# Antibody Fv variants against a DUF2314 domain-containing protein

Target, a DUF2314 domain-containing protein or one domain of it: MTELPPGFRQIRLELAREKGHPEGARNFGYSFVAPLDESGHIDPALWAKHRDACRVLRFRPDEADESGHLVRRPGGSWAFRYDIHGSDDDEAGYRFGEEKFDVGEYVSIREDEDEIHTFRVVSVESLR

Starting Fv, heavy and light variable domains: VH: EVQLQQSGPELVKPGASVKMSCKASGYTKNKDYDHWVKQKPGQGLEWIGYINPKSGNSKYNEKFKGKATLTSDKSSSTAYMELSSLTSEDSAVYYCARQGSDYYWGQGTLVTVSA VL: DIVMTQSPATLSVTPGDRVSLSCRASQSVFLFMHWYRQKSHESPRLLIKYLSQLASGIPSRFSGSGSGSDFTLSINSVEPEDVGVYYCQNLFSIPYTFGSGTKLEIK

Backbone model:
Amino acid sequence: MTELPPGFRQIRLELAREKGHPEGARNFGYSFVAPLDESGHIDPALWAKHRDACRVLRFRPDEADESGHLVRRPGGSWAFRYDIHGSDDDEAGYRFGEEKFDVGEYVSIREDEDEIHTFRVVSVESLR
Amino acid sequence: EVQLQQSGPELVKPGASVKMSCKASGYTKNKDYDHWVKQKPGQGLEWIGYINPKSGNSKYNEKFKGKATLTSDKSSSTAYMELSSLTSEDSAVYYCARQGSDYYWGQGTLVTVSA
Amino acid sequence: DIVMTQSPATLSVTPGDRVSLSCRASQSVFLFMHWYRQKSHESPRLLIKYLSQLASGIPSRFSGSGSGSDFTLSINSVEPEDVGVYYCQNLFSIPYTFGSGTKLEIK
């Protein structure tokens, strides 16, 4: 029996349309677990209490999957920090601001090469 | 393509220690890490822990803290596991598995603890 | 610790059968689980990663499905080479526990 509060969701993001991907990409994105408030934003207090449950999977075509955790950066933005770091840069995680996670919304994530990609929220599933 | 070669079988006495190796060949990426898994004869799989061979960071199943020690040599792409204070309960095959784009398993190292 | 419960313990089938192997987690592991097959005297081999992704080199007759804590590995037409023990594994939180396994046999 899980101890997570009802606000926790599993969220899937898929690459939105961009140069090189005129129809987006279903196999390019993220799946992660986070507590959402009623407005669809990540709840920082619930996140802080349940950090270990806020898991992230990054998937790309023809690349290794990466798993990690959702973390909160100094200054209040969010990042995906992967379980294995091959560099000294703790800010190398994939970063985003205060985003609304409702199906159909768009979120921008800064990745390792300082590239900003926009992803579409394709599902927000409750634990029940 | 990654291939994992584990060190050969060990026959050891109770109370001794043993150190086994797992060497990767082929492409190795800095985001890969090695899991270690125990399997007693005729039984299932038990996760011991993992280590990032580049950073040396590791995590353990609490059951194996004090029993197993994971280390690595990043210059040779080799991971090591040392088992201490051996008993007959430690007799098993020990696998390494490299987590990268897929999981790649070594062939296993048989450890037999016998007086 | 998360307990991964597999059923049945043994399944005997005829080549060509469609089979389903069950794995239930003691708490939600979301998509963070894998399936493996271990043939006699061999190391385990990854079949399905992260709930439903087919691993490299694995035939398309294998598929994974499920939701949160209830998972199914399906083989849509069993072949003689599929004999072995199938394990699920939690990858949500350490320890990354395995299920007890389902032995698949050919009649």

Numbering is sequential along each chain. Binder residues are marked heavy or light, and all others belong to the target.

The light chain starts over a strand surface that includes Gln10, Ser31, Val33 and Arg55 to Leu57, bordered by Leu4, Ala53, Asp65 and Leu127. The heavy chain meets Ala64 and the helical residue Ile84.

All structures and effects of edits are inferred from computational predictions, not measured. Each variant is compared with the reference, the best design up to that point.

## The rim of CDR-L1 and the Ile84 patch

Light S28D replaces a CDR-L1 serine that has no steady target contact. With this edit, predicted binding comes out about equal to that of the reference. The aspartate forms a salt bridge with Arg128, perhaps too exposed to water to add much, and is not kept.

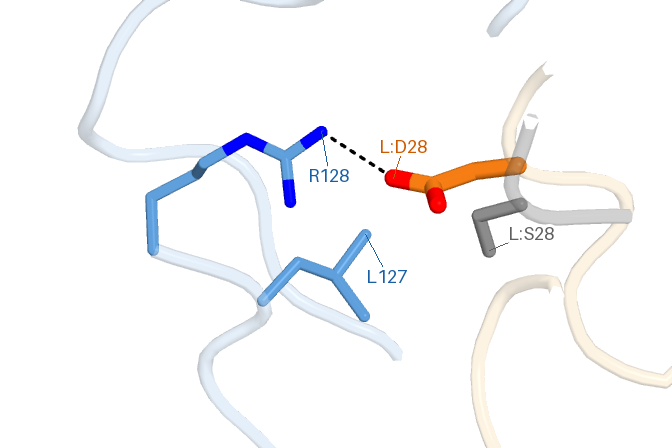
Light S28D beside Leu127 and Arg128, with the old side chain gray, the new one orange and target residues blue. In every panel, a dashed line is a polar contact in that particular model; the text goes by what most predictions agree on, which may be fewer bonds.

Heavy Y33M changes a CDR-H1 tyrosine lying against Ile84. Once it is introduced, the modelled interaction strengthens, and this variant becomes the reference. Methionine also packs on Ile84, while heavy Lys31 now sits near the like-charged Arg58. The contacts do not explain the gain, though a flexible side chain may fit the branched isoleucine better.

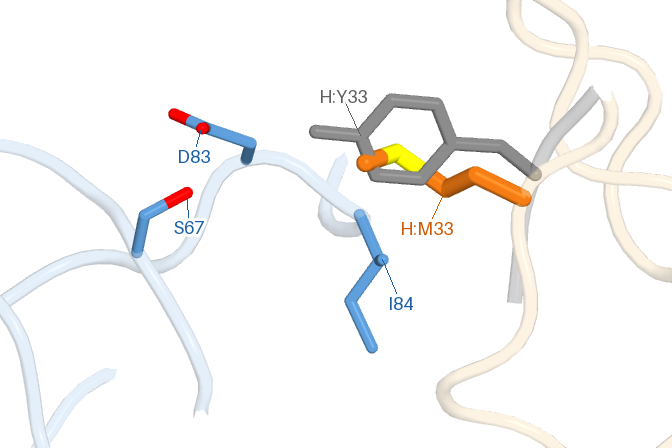
Heavy Y33M with Ser67, Asp83 and Ile84.

## The strand surface and its neighbours

The next variant combines heavy S55N, light Y50K and light F92K. Heavy Ser55 grazes Ile84, light Tyr50 rests on Leu57 and Asp65, and light Phe92 covers Ala53 and Arg55, with a backbone hydrogen bond to the latter. Predicted affinity drops sharply, and the edits are discarded. No reliable complex emerges. Replacing two packed rings with charges, one beside Arg55, is a plausible cause, but no edit is isolated.

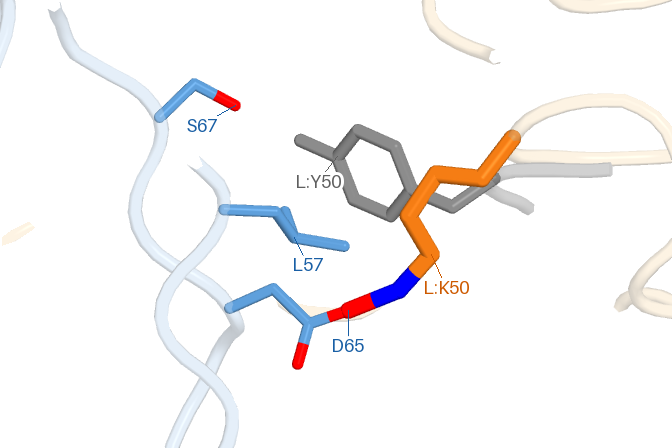
Light Y50K with Leu57, Asp65 and Ser67.

Light L31F enlarges a leucine that contacts Leu57. In this variant, predicted recognition roughly equals that of the reference, which stands. The ring reaches Gln10 and Ser31 as well as Leu57, so there seems to be room for bulk but little reward.

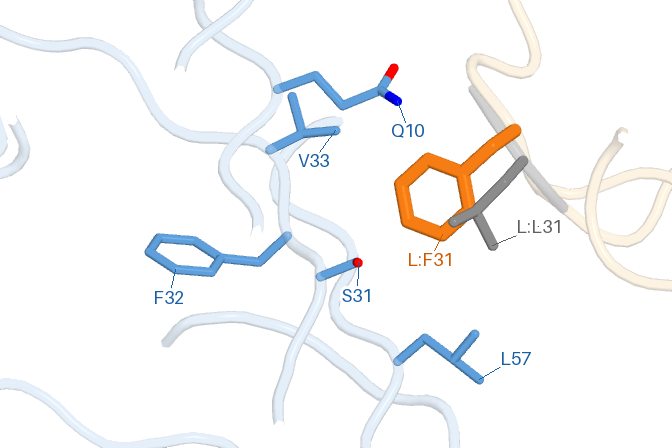
Light L31F with the target's Gln10, Ser31, Phe32, Val33 and Leu57.

Light L91F alters a CDR-L3 residue whose backbone hydrogen-bonds to Arg55. Computed binding comes out much the same, and leucine stays. The bond persists, as suits a main-chain contact. Elsewhere, light Leu31 trades Leu57 for Gln10, and heavy Asn52 replaces heavy Lys31 against Ile84.

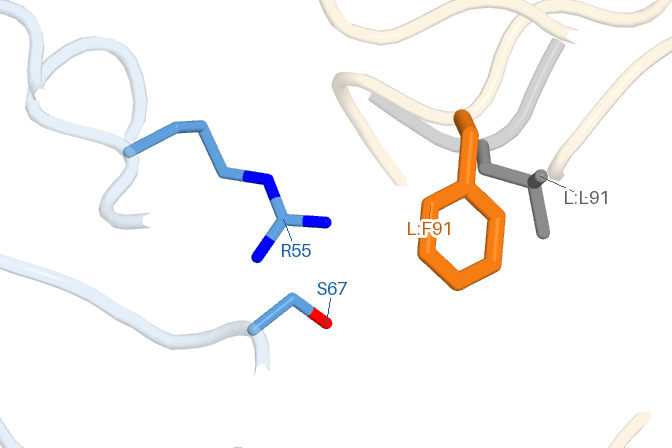
Light L91F with Arg55 and Ser67.

Heavy K31N, heavy Q99N and light S93T come together. Heavy Lys31 lies near Arg58, forms salt bridges with Glu63 and Glu66, and packs on Glu66 and Ile84; the other two residues have no steady contact. Once the edits are introduced, the predicted interaction strengthens, and all three are carried forward.

The pose shifts, leaving heavy Asn31 just brushing Ile84 and heavy Asn99 without a steady partner. Light Thr93 now packs on Asp52, heavy Met33 on Asp83, light Leu31 on Ser31 and light Phe92 on Val33. This packing and relief of repulsion from Arg58 may outweigh the lost salt bridges, but no single edit can be credited.

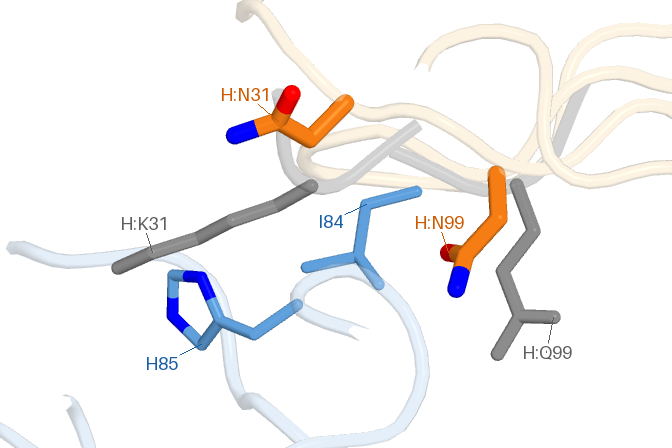
Heavy K31N and Q99N with Ile84 and His85, the old binder laid onto the new pose.

Light L31G removes the side chain resting on Ser31. Affinity is expected to fall steeply, and leucine is retained. Glycine makes no steady contact. Light Phe30 gains a backbone hydrogen bond to Gln10, but light Phe92 leaves Val33 and light Thr93 leaves Asp52. Since phenylalanine was tolerated, a sizeable side chain here probably fills space and steadies the loops.

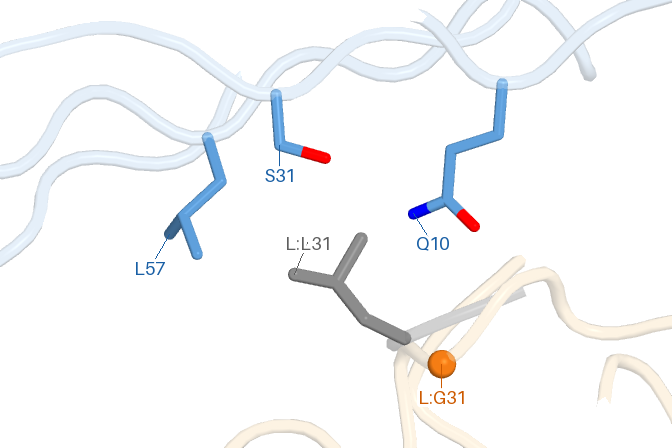
Light L31G with Gln10, Ser31 and Leu57.

Light S28D, F32H and Y96F are combined next. Light Ser28 skims Leu127, light Phe32 spans Arg55, Val56 and Leu57, and light Tyr96 grazes Arg55. In this variant, predicted recognition is far poorer, and the reference stands. The complex has no dependable model. A smaller, more polar ring at light position 32 could weaken central packing, although the other edits may contribute.

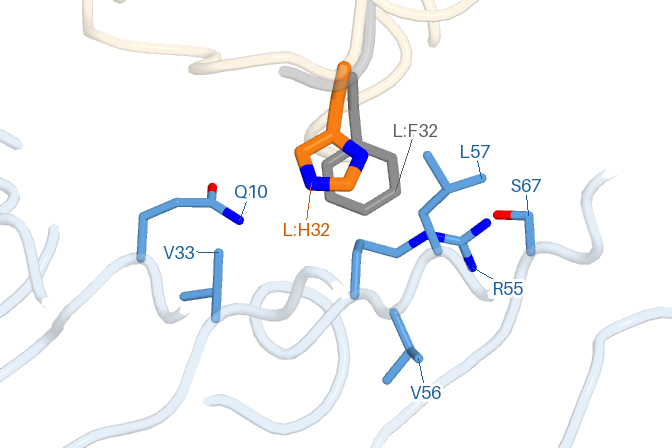
Light F32H with Gln10, Val33, Arg55, Val56, Leu57 and Ser67.

Another variant joins light S28D, F92Y and Y96T. Light Ser28 and Tyr96 make the same marginal contacts, while light Phe92 packs on Leu4, Val33, Ala53 and Arg55. With these edits, modelled binding comes out far weaker, and none is kept.

Light Tyr92 holds Ala53 and Arg55 and hydrogen-bonds to the Ala53 backbone, but loses Leu4 and Val33. Light Asp28 rests on Leu127, and light Thr96 has no steady contact. In a shifted pose, the heavy chain gains Gly86 and His85 but loses packing on Asp83 and a hydrogen bond to Ile84, and light Thr93 leaves Asp52. The added hydroxyl may suit the nonpolar patch poorly, though its effect cannot be separated from the other edits.

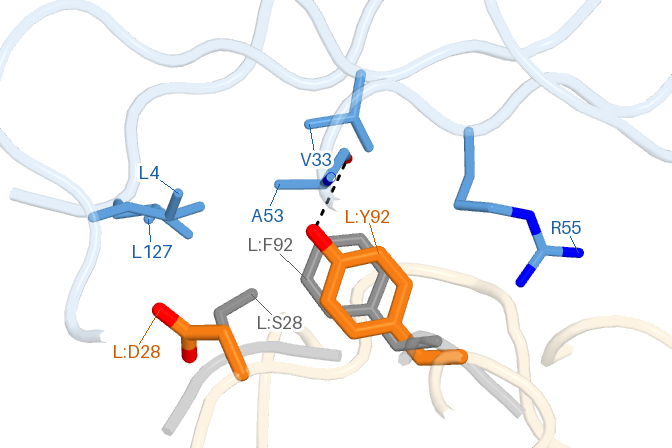
Light F92Y and S28D with Leu4, Val33, Ala53, Arg55 and Leu127.

## The heavy-chain loops and the target's C-terminus

Heavy N52D changes a CDR-H2 asparagine that hydrogen-bonds to the Ile84 backbone. Once it is introduced, the predicted interaction weakens greatly, so asparagine stays. Aspartate loses the bond and only brushes Asp83. It lacks the amide's hydrogen-bond donor and probably places an unfavourable charge near that acidic residue.

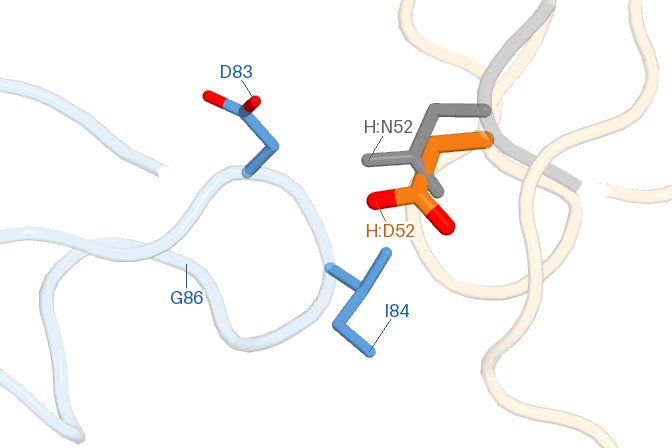
Heavy N52D with Asp83, Ile84 and Gly86.

Light S28L replaces the serine skimming Leu127. Affinity is predicted to increase, and this variant becomes the reference. Leucine packs on Leu127 and Arg128, and light Leu31 gains Gln10. Nonpolar contact appears to serve this edge better than the earlier salt bridge did.

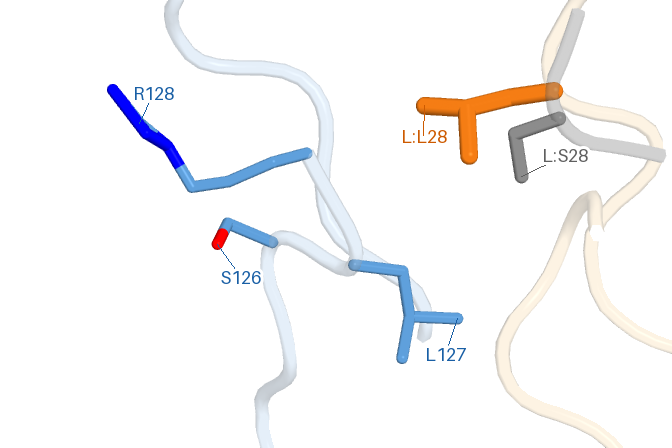
Light S28L with Ser126, Leu127 and Arg128.

Heavy N52P replaces the asparagine that both packs on Ile84 and bonds to its backbone. In this variant, computed recognition is about equal to that of the reference, which is retained. Proline rests on Gly86 and heavy Asn31 on Ile84, while heavy Lys54 contacts His85 and forms a main-chain hydrogen bond with Ile84. Unlike aspartate, proline adds no charge, and the replacement bond may compensate.

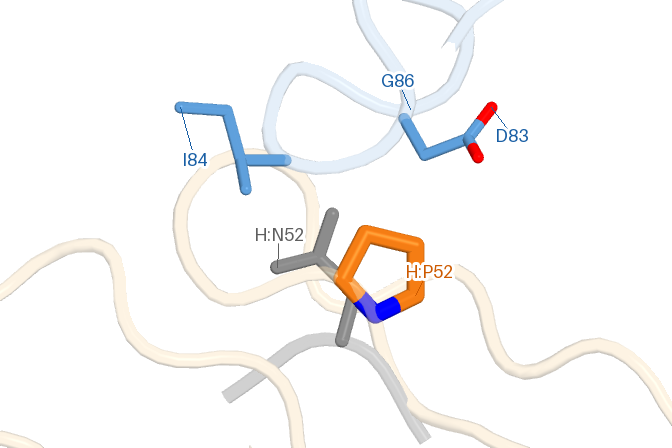
Heavy N52P with Asp83, Ile84 and Gly86.

Heavy G100Y adds a ring to a CDR-H3 position that just reaches Ala64. With it, predicted binding comes out essentially unchanged, and glycine stays. The tyrosine finds no steady partner, which probably explains the lack of effect.

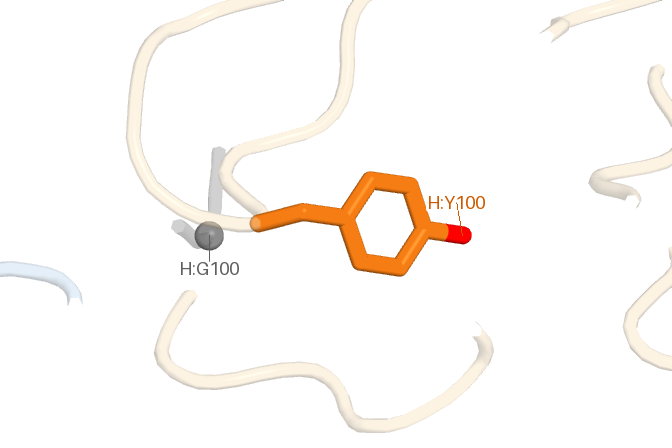
Heavy G100Y, with no target residue close enough to be drawn.

## CDR-L3 around Arg55

Light F92Q replaces the ring lying across Leu4, Val33, Ala53 and Arg55. Once it is introduced, the modelled interaction weakens markedly, and the edit is dropped. Glutamine keeps the backbone bond to Arg55 and adds a hydrogen bond to the Ala53 backbone, but the ring's packing disappears and light Thr93 leaves Asp52. A polar bond apparently cannot replace that nonpolar surface.

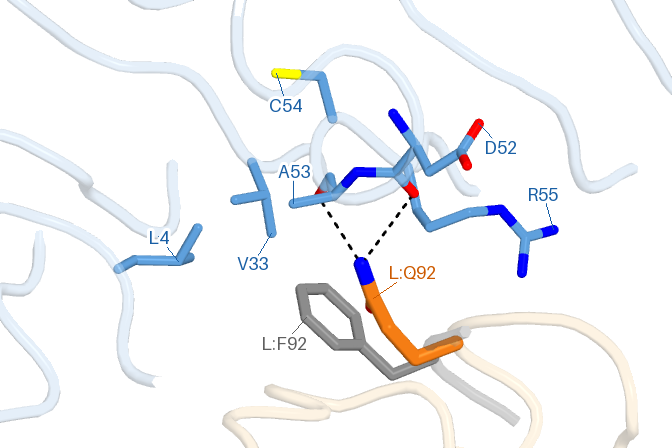
Light F92Q with Leu4, Val33, Asp52, Ala53, Cys54 and Arg55.

Light Y96L changes the tyrosine grazing Arg55. Predicted affinity decreases, so tyrosine remains. Leucine only skims Ile84, and the pose shifts. Heavy Tyr50 bonds to the Asp83 backbone and light Tyr50 packs on Asp65, but heavy Asn52 loses its bond to Ile84, and heavy Pro53 and Lys54 leave that residue. Light Tyr96 may therefore help position the heavy chain.

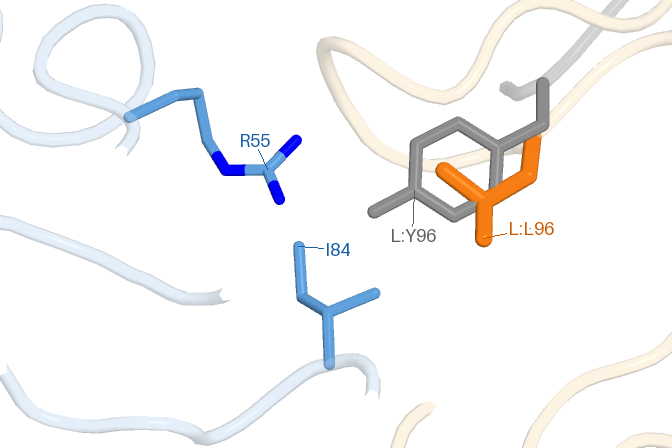
Light Y96L with Arg55 and Ile84.

Light F92E puts an acid in place of the ring on Leu4, Val33, Ala53 and Arg55. In this variant, predicted recognition is far poorer, and phenylalanine stays. No trustworthy pose is obtained. Despite the nearby arginine, a carboxylate probably suits this largely nonpolar patch badly.

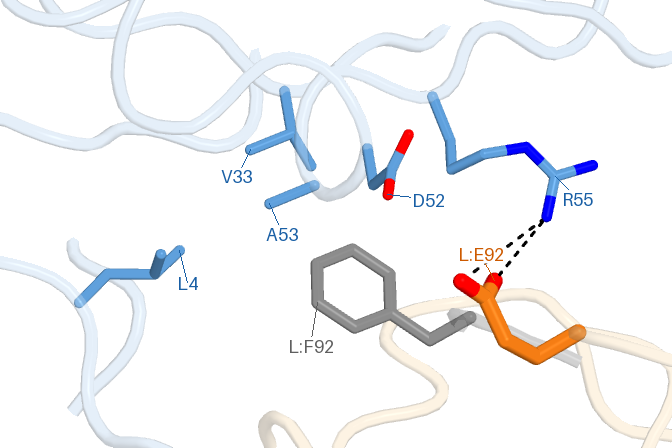
Light F92E with Leu4, Val33, Asp52, Ala53 and Arg55.

Light L91F returns on the current reference, where the leucine's backbone still bonds to Arg55. With this edit, computed binding again comes out about equal, and the reference stands. The bond survives, consistent with a contact that depends little on the side chain.

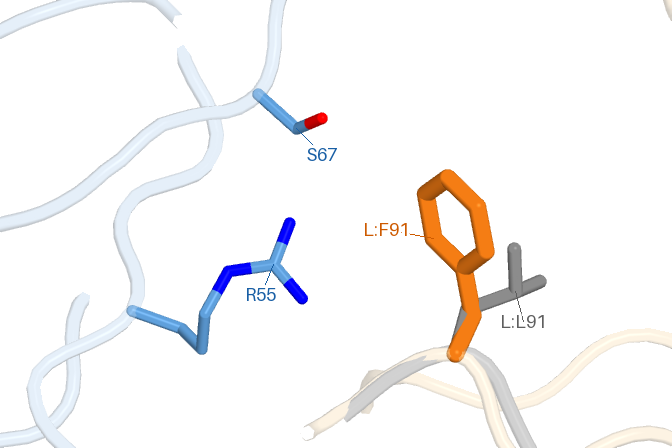
Light L91F with Arg55 and Ser67.

## The complete interface

The best design carries heavy K31N, Y33M and Q99N with light S28L and S93T. Its interface is confidently modelled, and it is predicted to bind far better than the starting Fv.

Its sequences are: VH: EVQLQQSGPELVKPGASVKMSCKASGYTKNNDMDHWVKQKPGQGLEWIGYINPKSGNSKYNEKFKGKATLTSDKSSSTAYMELSSLTSEDSAVYYCARNGSDYYWGQGTLVTVSA VL: DIVMTQSPATLSVTPGDRVSLSCRASQLVFLFMHWYRQKSHESPRLLIKYLSQLASGIPSRFSGSGSGSDFTLSINSVEPEDVGVYYCQNLFTIPYTFGSGTKLEIK

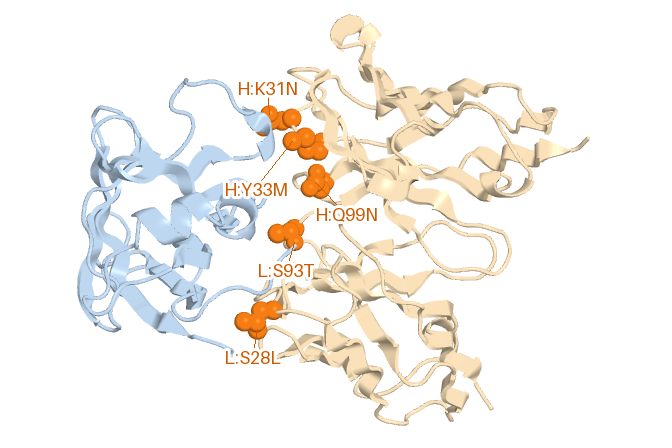
The whole final complex, with the target pale blue, the binder pale orange and side chains that differ from the start as orange spheres.

The predictions favor nonpolar light-chain coverage of the strands. Light Phe92 lies over Leu4, Val33, Ala53 and Arg55, and light Phe30, Phe32 and Tyr50 extend the aromatic surface, though these three are never edited alone. Light position 31 needs bulk, either leucine or phenylalanine, and light position 28 favors leucine against Leu127 and Arg128. The backbones of light residues 91 and 92 bond to Arg55, light Thr93 meets Asp52, and light Lys49 pairs with Asp65.

Around Ile84, the predictions favor heavy Met33, an uncharged heavy residue 52 that permits a hydrogen bond from CDR-H2 to the target backbone, and indirect support from light Tyr96. They disfavor polar or charged residues at light position 92, glycine at light position 31, leucine at light position 96 and an acid at heavy position 52 beside Asp83.